# A minibinder against the bacterial protein Cytotoxic

We start with a helical minibinder of 94 residues, which rests its second and third helices against a surface made mostly of loops. That surface belongs to our target, a bacterial protein, or one domain of it, called Cytotoxic. Every structure and binding outcome here is computed rather than measured.

The target: MGENLPGTPKPKPCFLDEQDKFGVRGGKQIWLSNDRARYFTWDSLHGEIEVFNKRGWHLGSLDAETGQYIKQPVKGRKINV

The starting binder: SKKEEELEKAIALIEALALRIENNESANAVLAPAANIIDVLDDGDIDEEDDKIIEALIDVLAEKDFEKNPEKYKKRIKKIKKLIKARKKKKAKQ

Here is the predicted structure of the unmutated complex.
Amino acid sequence: MGENLPGTPKPKPCFLDEQDKFGVRGGKQIWLSNDRARYFTWDSLHGEIEVFNKRGWHLGSLDAETGQYIKQPVKGRKINV
Amino acid sequence: SKKEEELEKAIALIEALALRIENNESANAVLAPAANIIDVLDDGDIDEEDDKIIEALIDVLAEKDFEKNPEKYKKRIKKIKKLIKARKKKKAKQ
Repeated sequence: MGENLPGTPKPKPCFLDEQDKFGVRGGKQIWLSNDRARYFTWDSLHGEIEVFNKRGWHLGSLDAETGQYIKQPVKGRKINV
Repeated sequence: SKKEEELEKAIALIEALALRIENNESANAVLAPAANIIDVLDDGDIDEEDDKIIEALIDVLAEKDFEKNPEKYKKRIKKIKKLIKARKKKKAKQ
């Protein structure tokens, strides 16, 4: 029997519930903030939200419930949007 | 011009960011204000010089030591402010 290793599920409530689904890139759902300034992805390994500016540059990680920054950006991390 | 106004706003915001760092605010508390500066710099028509300024700010925030010792990066933040001022001055001549 093969094992599927589940990722951390999104909490309820989740900060992403208030954001617009934007599209899928590389098999990952991307969300967009209502003011169009931020893109988000779900980090199921750490149970966190990755946040990027509108050019796709990484700004850090957010707490999944509050949306507050909890990690600094990683140099060179970007998404293609 | 609108670009000059945006750059002036970015200058004010980065001055406030430097003050937050001087007042020993936590690195996490300065990430949202720093992201706001990036939004302002990334507004309107941007070029390669604007990209370099944005990247320089992100590079400071991404330093491994930044979360524990943000005050060490005060000089780099002031240098970024100087780059924004120079950019504004260049736009004023166009």

On binder helix 2, L31 and A32 lie against target Y69, while D39 and D42 form salt bridges with target R38 and R55. Helix 3 covers the target's W57 and P73, and the following loop reaches target Q72.

## Helix 3 and its neighbours

Introduce D42R/E55Y/D59W and what you get is a steep decline in predicted binding. No reliable pose emerges. Binder D42 pairs with target R55, so an arginine there plausibly turns attraction into repulsion, though the new aromatic residues may contribute.

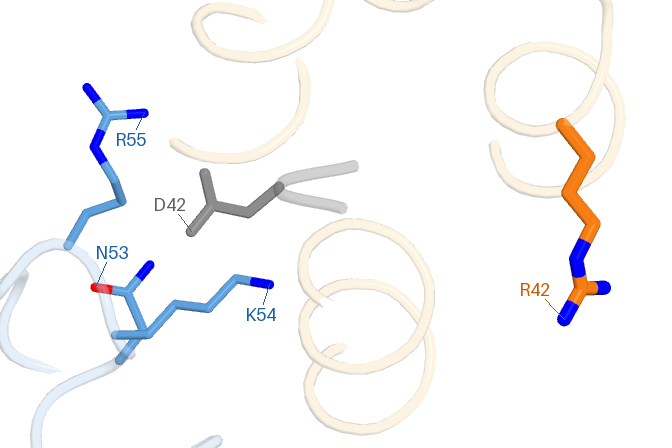
D42R laid onto the earlier pose near target N53, K54 and R55, with the old side chain gray, the new one orange and target residues blue. Here and below, any dashes link polar atoms that lie close in one sampled model; a bond that most other predictions lack is treated as absent in the text.

D43N/I58Q, compared with the starting design, produces far looser predicted binding. Binder I58 gives up its packing on target W57 and P73, and in a different pose the glutamine hydrogen-bonds to target R55. Binder D43 only grazed target K54, so the lost hydrophobic contact seems the likelier cause.

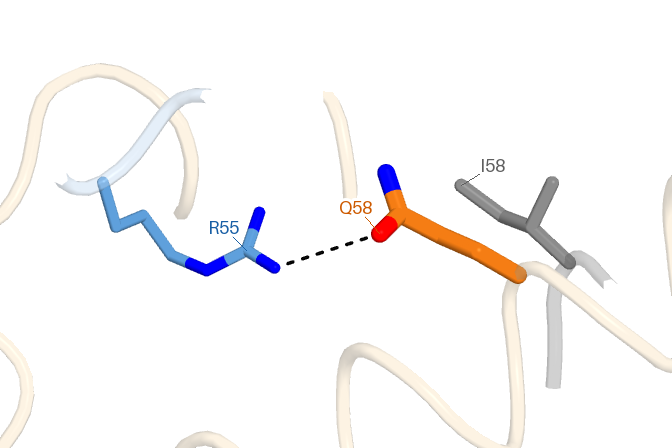
I58Q near target R55, with the old binder laid onto the new pose.

With L31Y/L61A/E63Q, the binder likely ranks far below the start, and its placement becomes uncertain. All the replaced residues touch target Q72, with binder L31 also against target Y69 and binder L61 against target P73. Enlarging one leucine and trimming the other may spoil that fit.

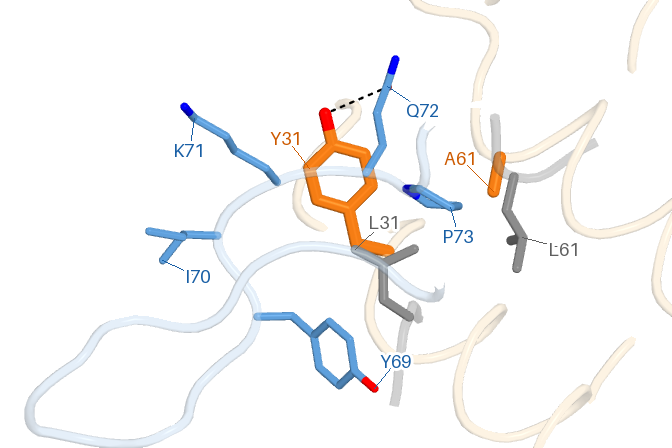
L31Y and L61A beside target Y69, I70, K71, Q72 and P73.

Swapping in R20K/D51E/A56M is predicted to leave us with a stronger binder. Binder position 51 trades a salt bridge with target R55 for packing on target W57, perhaps because the longer glutamate reaches the ring. Positions 20 and 56 make no lasting contact, but we cannot separate their effects. We keep all three swaps.

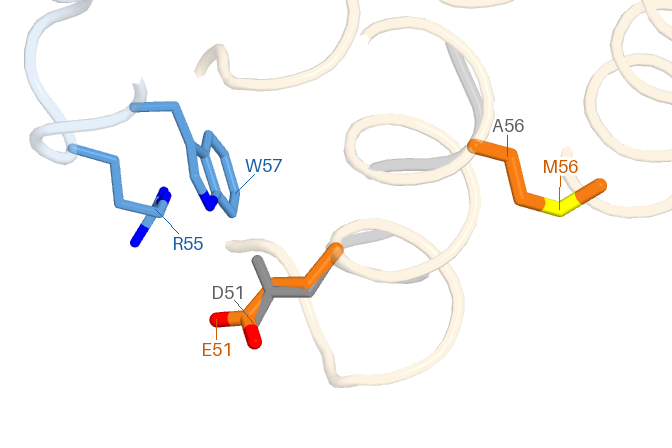
D51E and A56M, shown with target R55 and W57.

## Helix 2 and the target's arginines

For the variant N36D/D39S/E67Q, predicted affinity rises above the best design so far. The salt bridge to target R38 moves from binder position 39 to D36, while S39 hydrogen-bonds to the same arginine. Binder Q67 settles against target Q72, where E67 had lost steady contact, and binder I38 picks up target L59. Better pairing with the arginine may be part of the gain, and we carry all three swaps forward.

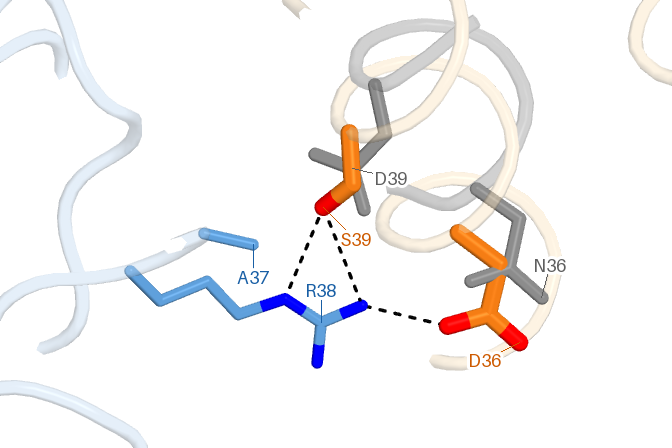
D39S and N36D beside target A37 and R38.

Introducing N28L/A35L/Q67W sharply lowers predicted binding. The original residues lie against target I70, Y69 and Q72, respectively, and the candidate has no dependable pose. Crowding is a reasonable guess, especially where leucine replaces a small alanine.

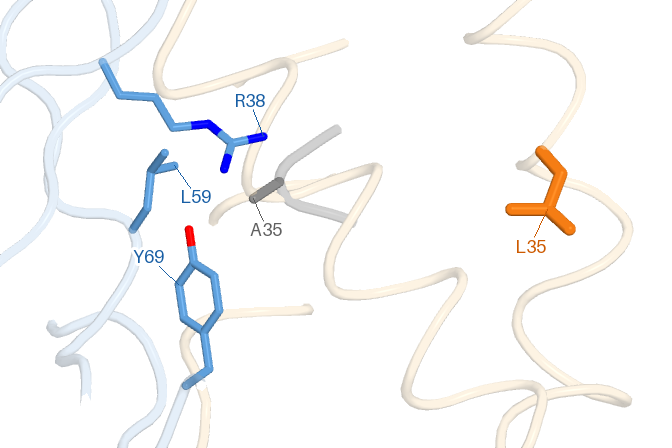
A35L laid onto the earlier pose near target R38, L59 and Y69.

Introduce E15K/V40A/K90A and you get a large drop in predicted binding, again without a trustworthy pose. None of these binder positions holds steady contact with the target, so the contacts do not explain it.

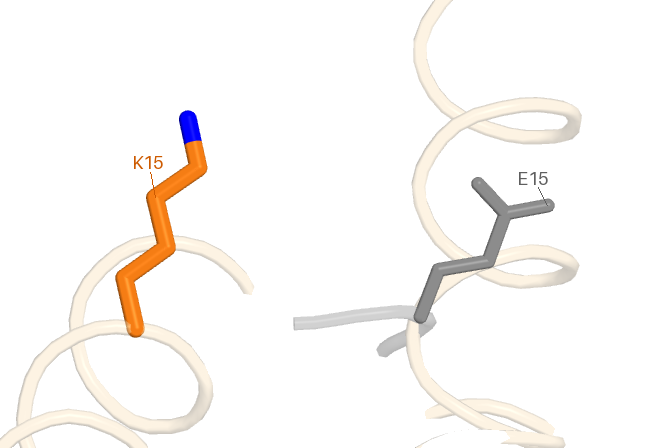
E15K laid onto the earlier pose, with no target residue close enough to draw.

I38L/L61D, set against the best design so far, produces much looser modelled binding and no settled pose. Binder I38 rests on target N53 and L59, and binder L61 on target P73. Putting a charge against that nonpolar proline ring looks costly, although the reshaped side chain at 38 could matter too.

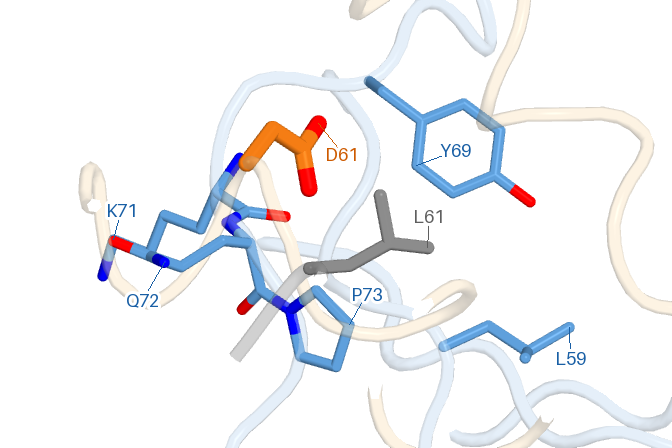
L61D laid onto the earlier pose near target L59, Y69, K71, Q72 and P73.

With D42A/F66M, the binder likely ranks far below the best design so far. Binder D42 hydrogen-bonds to target N53 and the backbone of target K54, and pairs with target R55; alanine keeps none of this. Binder position 66 only brushes target Q72 either way, but neighbouring Q67 loses its packing there, so both swaps remain suspects.

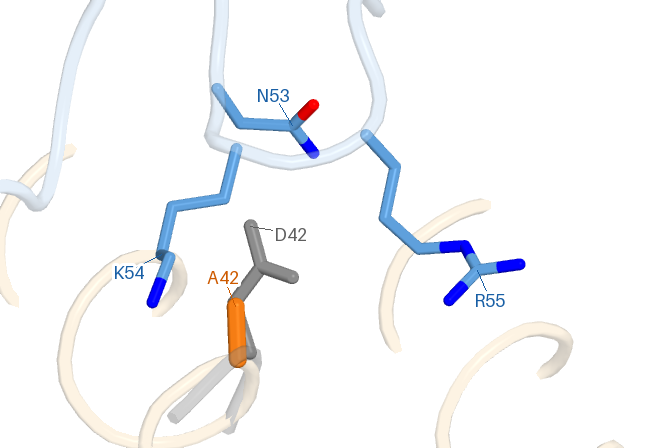
D42A beside target N53, K54 and R55.

## From target W57 to Q72

Swapping in E55Y/I58F/K64T leaves a much weaker binder in the prediction. The pose shifts: binder Y55 moves from target W57 to K75, and F58 rests on target P73 instead of W57 and L59. Binder T64 loses a faint touch on target Q72. The rings may be too bulky to sit over the tryptophan.

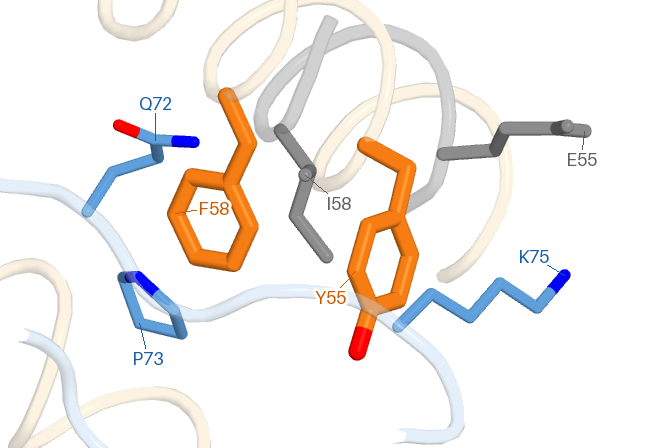
I58F and E55Y with target Q72, P73 and K75, the old binder laid onto the new pose.

For the variant E55K/Q67M, computed affinity increases over the best design so far. Binder K55 still lies on target W57 and M67 on target Q72, while binder N28 lets go of target I70. Lysine can favor an aromatic face and methionine offers flexible nonpolar packing, but the contacts do not say which helps. Both swaps stay.

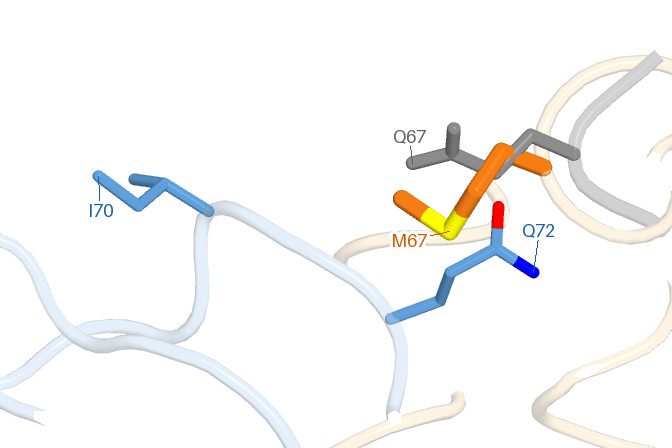
Q67M beside target I70 and Q72.

Introducing L31P/E63N/F66L greatly lowers predicted binding. All three binder positions lose touch with target Q72, and position 31 leaves target Y69 too. Proline may distort helix 2, which would fit D36 and S39, further along it, releasing target R38.

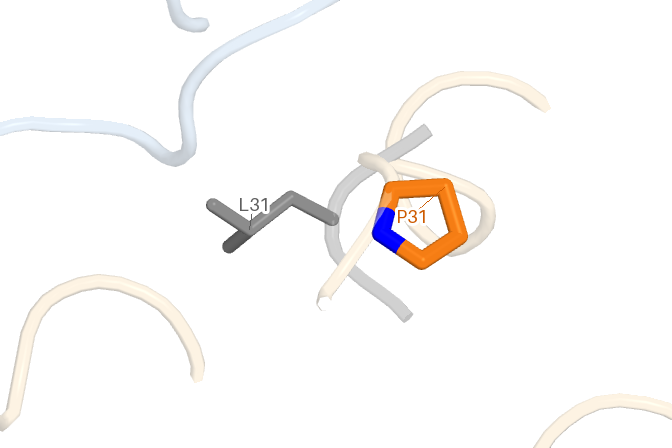
L31P with the old binder laid onto the new pose and no target residue close enough to draw.

## Along the whole binding face

Introduce D36E/G44E/I46E and you get no real shift in predicted binding. Binder positions 36 and 39 lose their bonds to target R38, and 44 and 46 loosen from target R55, while I38 gains target N53. Those lost contacts may be dispensable, or added negative charge may compensate near this basic surface. We keep the best design so far.

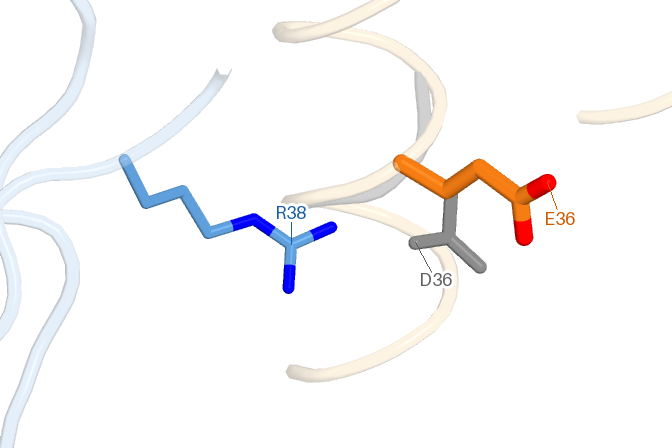
D36E beside target R38.

I58L/L61I/A62K, compared with the best design so far, produces far looser predicted binding. These binder positions had covered target W57, L59, Q72, P73 and K75, and now none holds a steady contact. Leucine and isoleucine branch differently, and the new lysine could repel target K75, so shape or charge may be responsible.

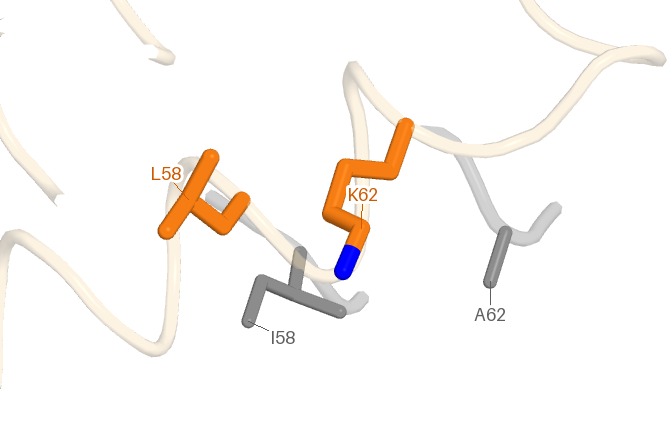
I58L and A62K with the old binder laid onto the new pose and no target residue near enough to show.

With A35M/I38T/I54E, the binder likely ranks below the best design so far. Binder M35 reaches target L59 and P73 as well as Y69. But binder T38 leaves target L59 to hydrogen-bond with target R38, and binder E54 leaves target W57 for N53 and R55. Binder D36 and S39 also release target R38. The new contacts apparently do not repay what is lost.

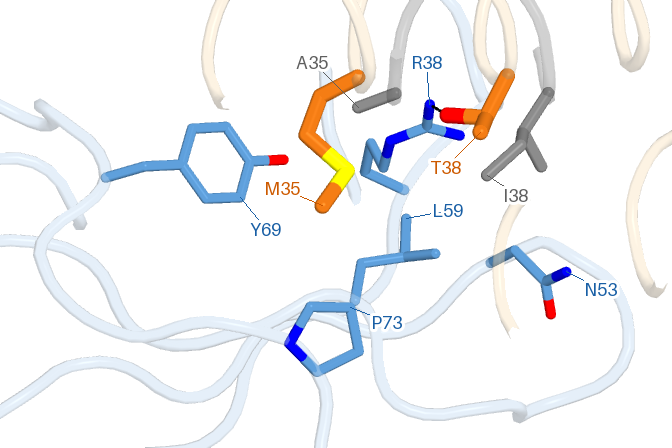
A35M and I38T among target R38, N53, L59, Y69 and P73.

Swapping in V40A/D43A is expected to leave an about equally good binder, and we do not adopt it. Neither alanine holds the target, and binder D43 had only skimmed target K54. This suggests that V40A alone does not explain the drop with E15K/V40A/K90A.

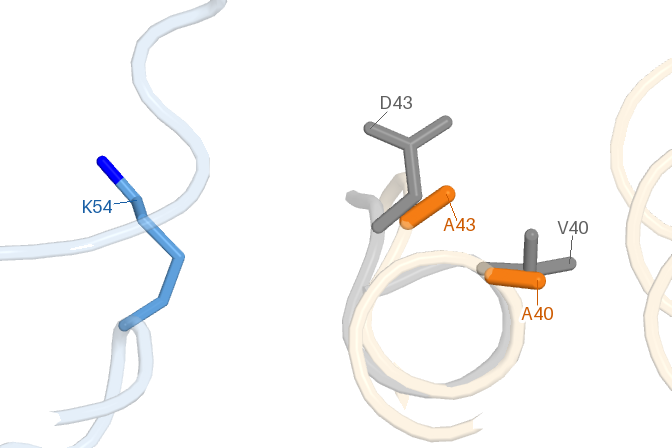
D43A and V40A, shown with target K54.

For the variant L31I/D42E/K68E, predicted affinity falls below the best design so far. Binder I31 keeps target Y69 and Q72, and position 68 stays clear of the target. Binder E42 still hydrogen-bonds to target N53 but loses the R55 salt bridge and the K54 backbone bond. Side-chain length may matter here as well as charge.

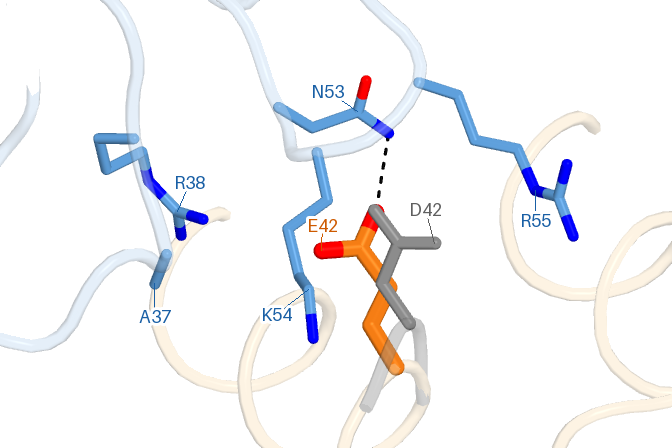
D42E among target A37, R38, N53, K54 and R55.

Introducing L61F/A62S/M67I lowers predicted binding, although each position keeps its partners among target Q72, P73 and K75. Elsewhere, binder D42 loses target N53 and binder I58 loses target L59, despite a new salt bridge from binder D59 to target K75. A subtle change in seating may be the cause.

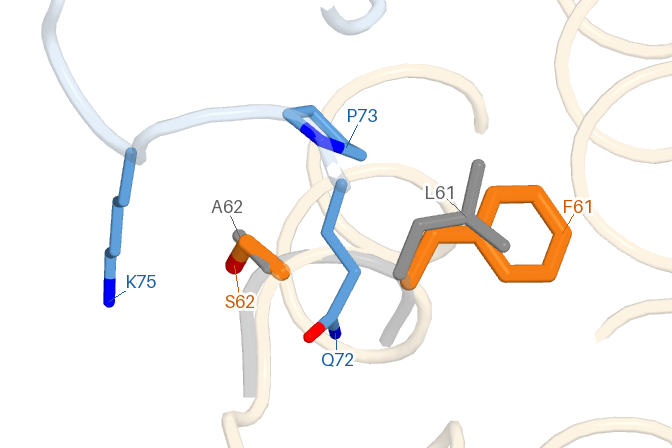
A62S and L61F beside target Q72, P73 and K75.

Introduce A35L/F66M and you get a large decline in predicted binding. Binder L35 still touches target Y69 but loses its backbone hydrogen bond to target R38, and the salt bridges from binder D36 and D42 disappear. Binder M66 merely grazes target Q72. Leucine may wedge helix 2 away, but both swaps also appear in earlier losing candidates, and neither is tested alone.

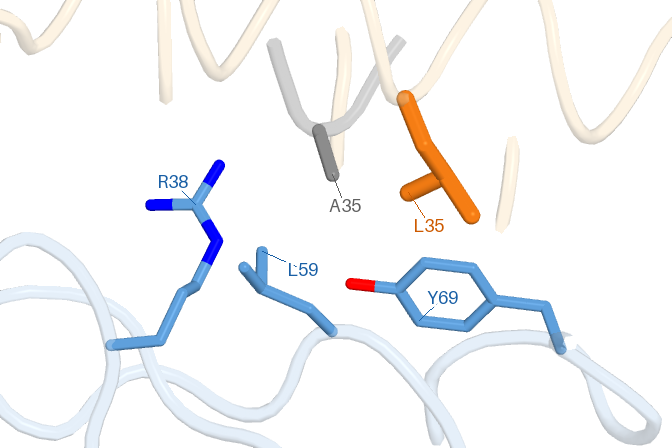
A35L near target R38, L59 and Y69.

## The whole interface

The overall best design carries R20K/N36D/D39S/D51E/E55K/A56M/E67M. It is predicted to bind far better than the start, with a confidently modelled interface.

Its sequence: SKKEEELEKAIALIEALALKIENNESANAVLAPAADIISVLDDGDIDEEDEKIIKMLIDVLAEKDFMKNPEKYKKRIKKIKKLIKARKKKKAKQ

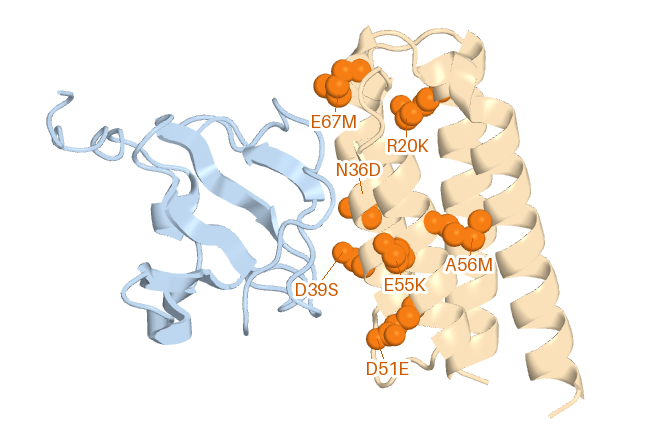
The final complex, with the target pale blue, the binder pale orange and side chains that differ from the start as orange spheres.

So what does this target want? Because the swaps come in groups, each preference is an inference. The predictions favor a short acid at binder position 42, facing target N53, K54 and R55; candidates with arginine, alanine or glutamate there all fare worse. Binder D36 and S39 suit target R38, although that pairing appears negotiable.

Over target W57, L59 and P73, the predictions favor closely fitted aliphatic side chains, the binder's I38, I54, I58 and L61, with the long, flexible E51 and K55 alongside the tryptophan. They favor binder L31 and M67 against target Q72, and small alanines at binder positions 35 and 62. What they suggest avoiding is extra bulk at 35, aromatic rings at 55 and 58, proline in helix 2, and polar replacements in the hydrophobic patch, even ones that make new hydrogen bonds.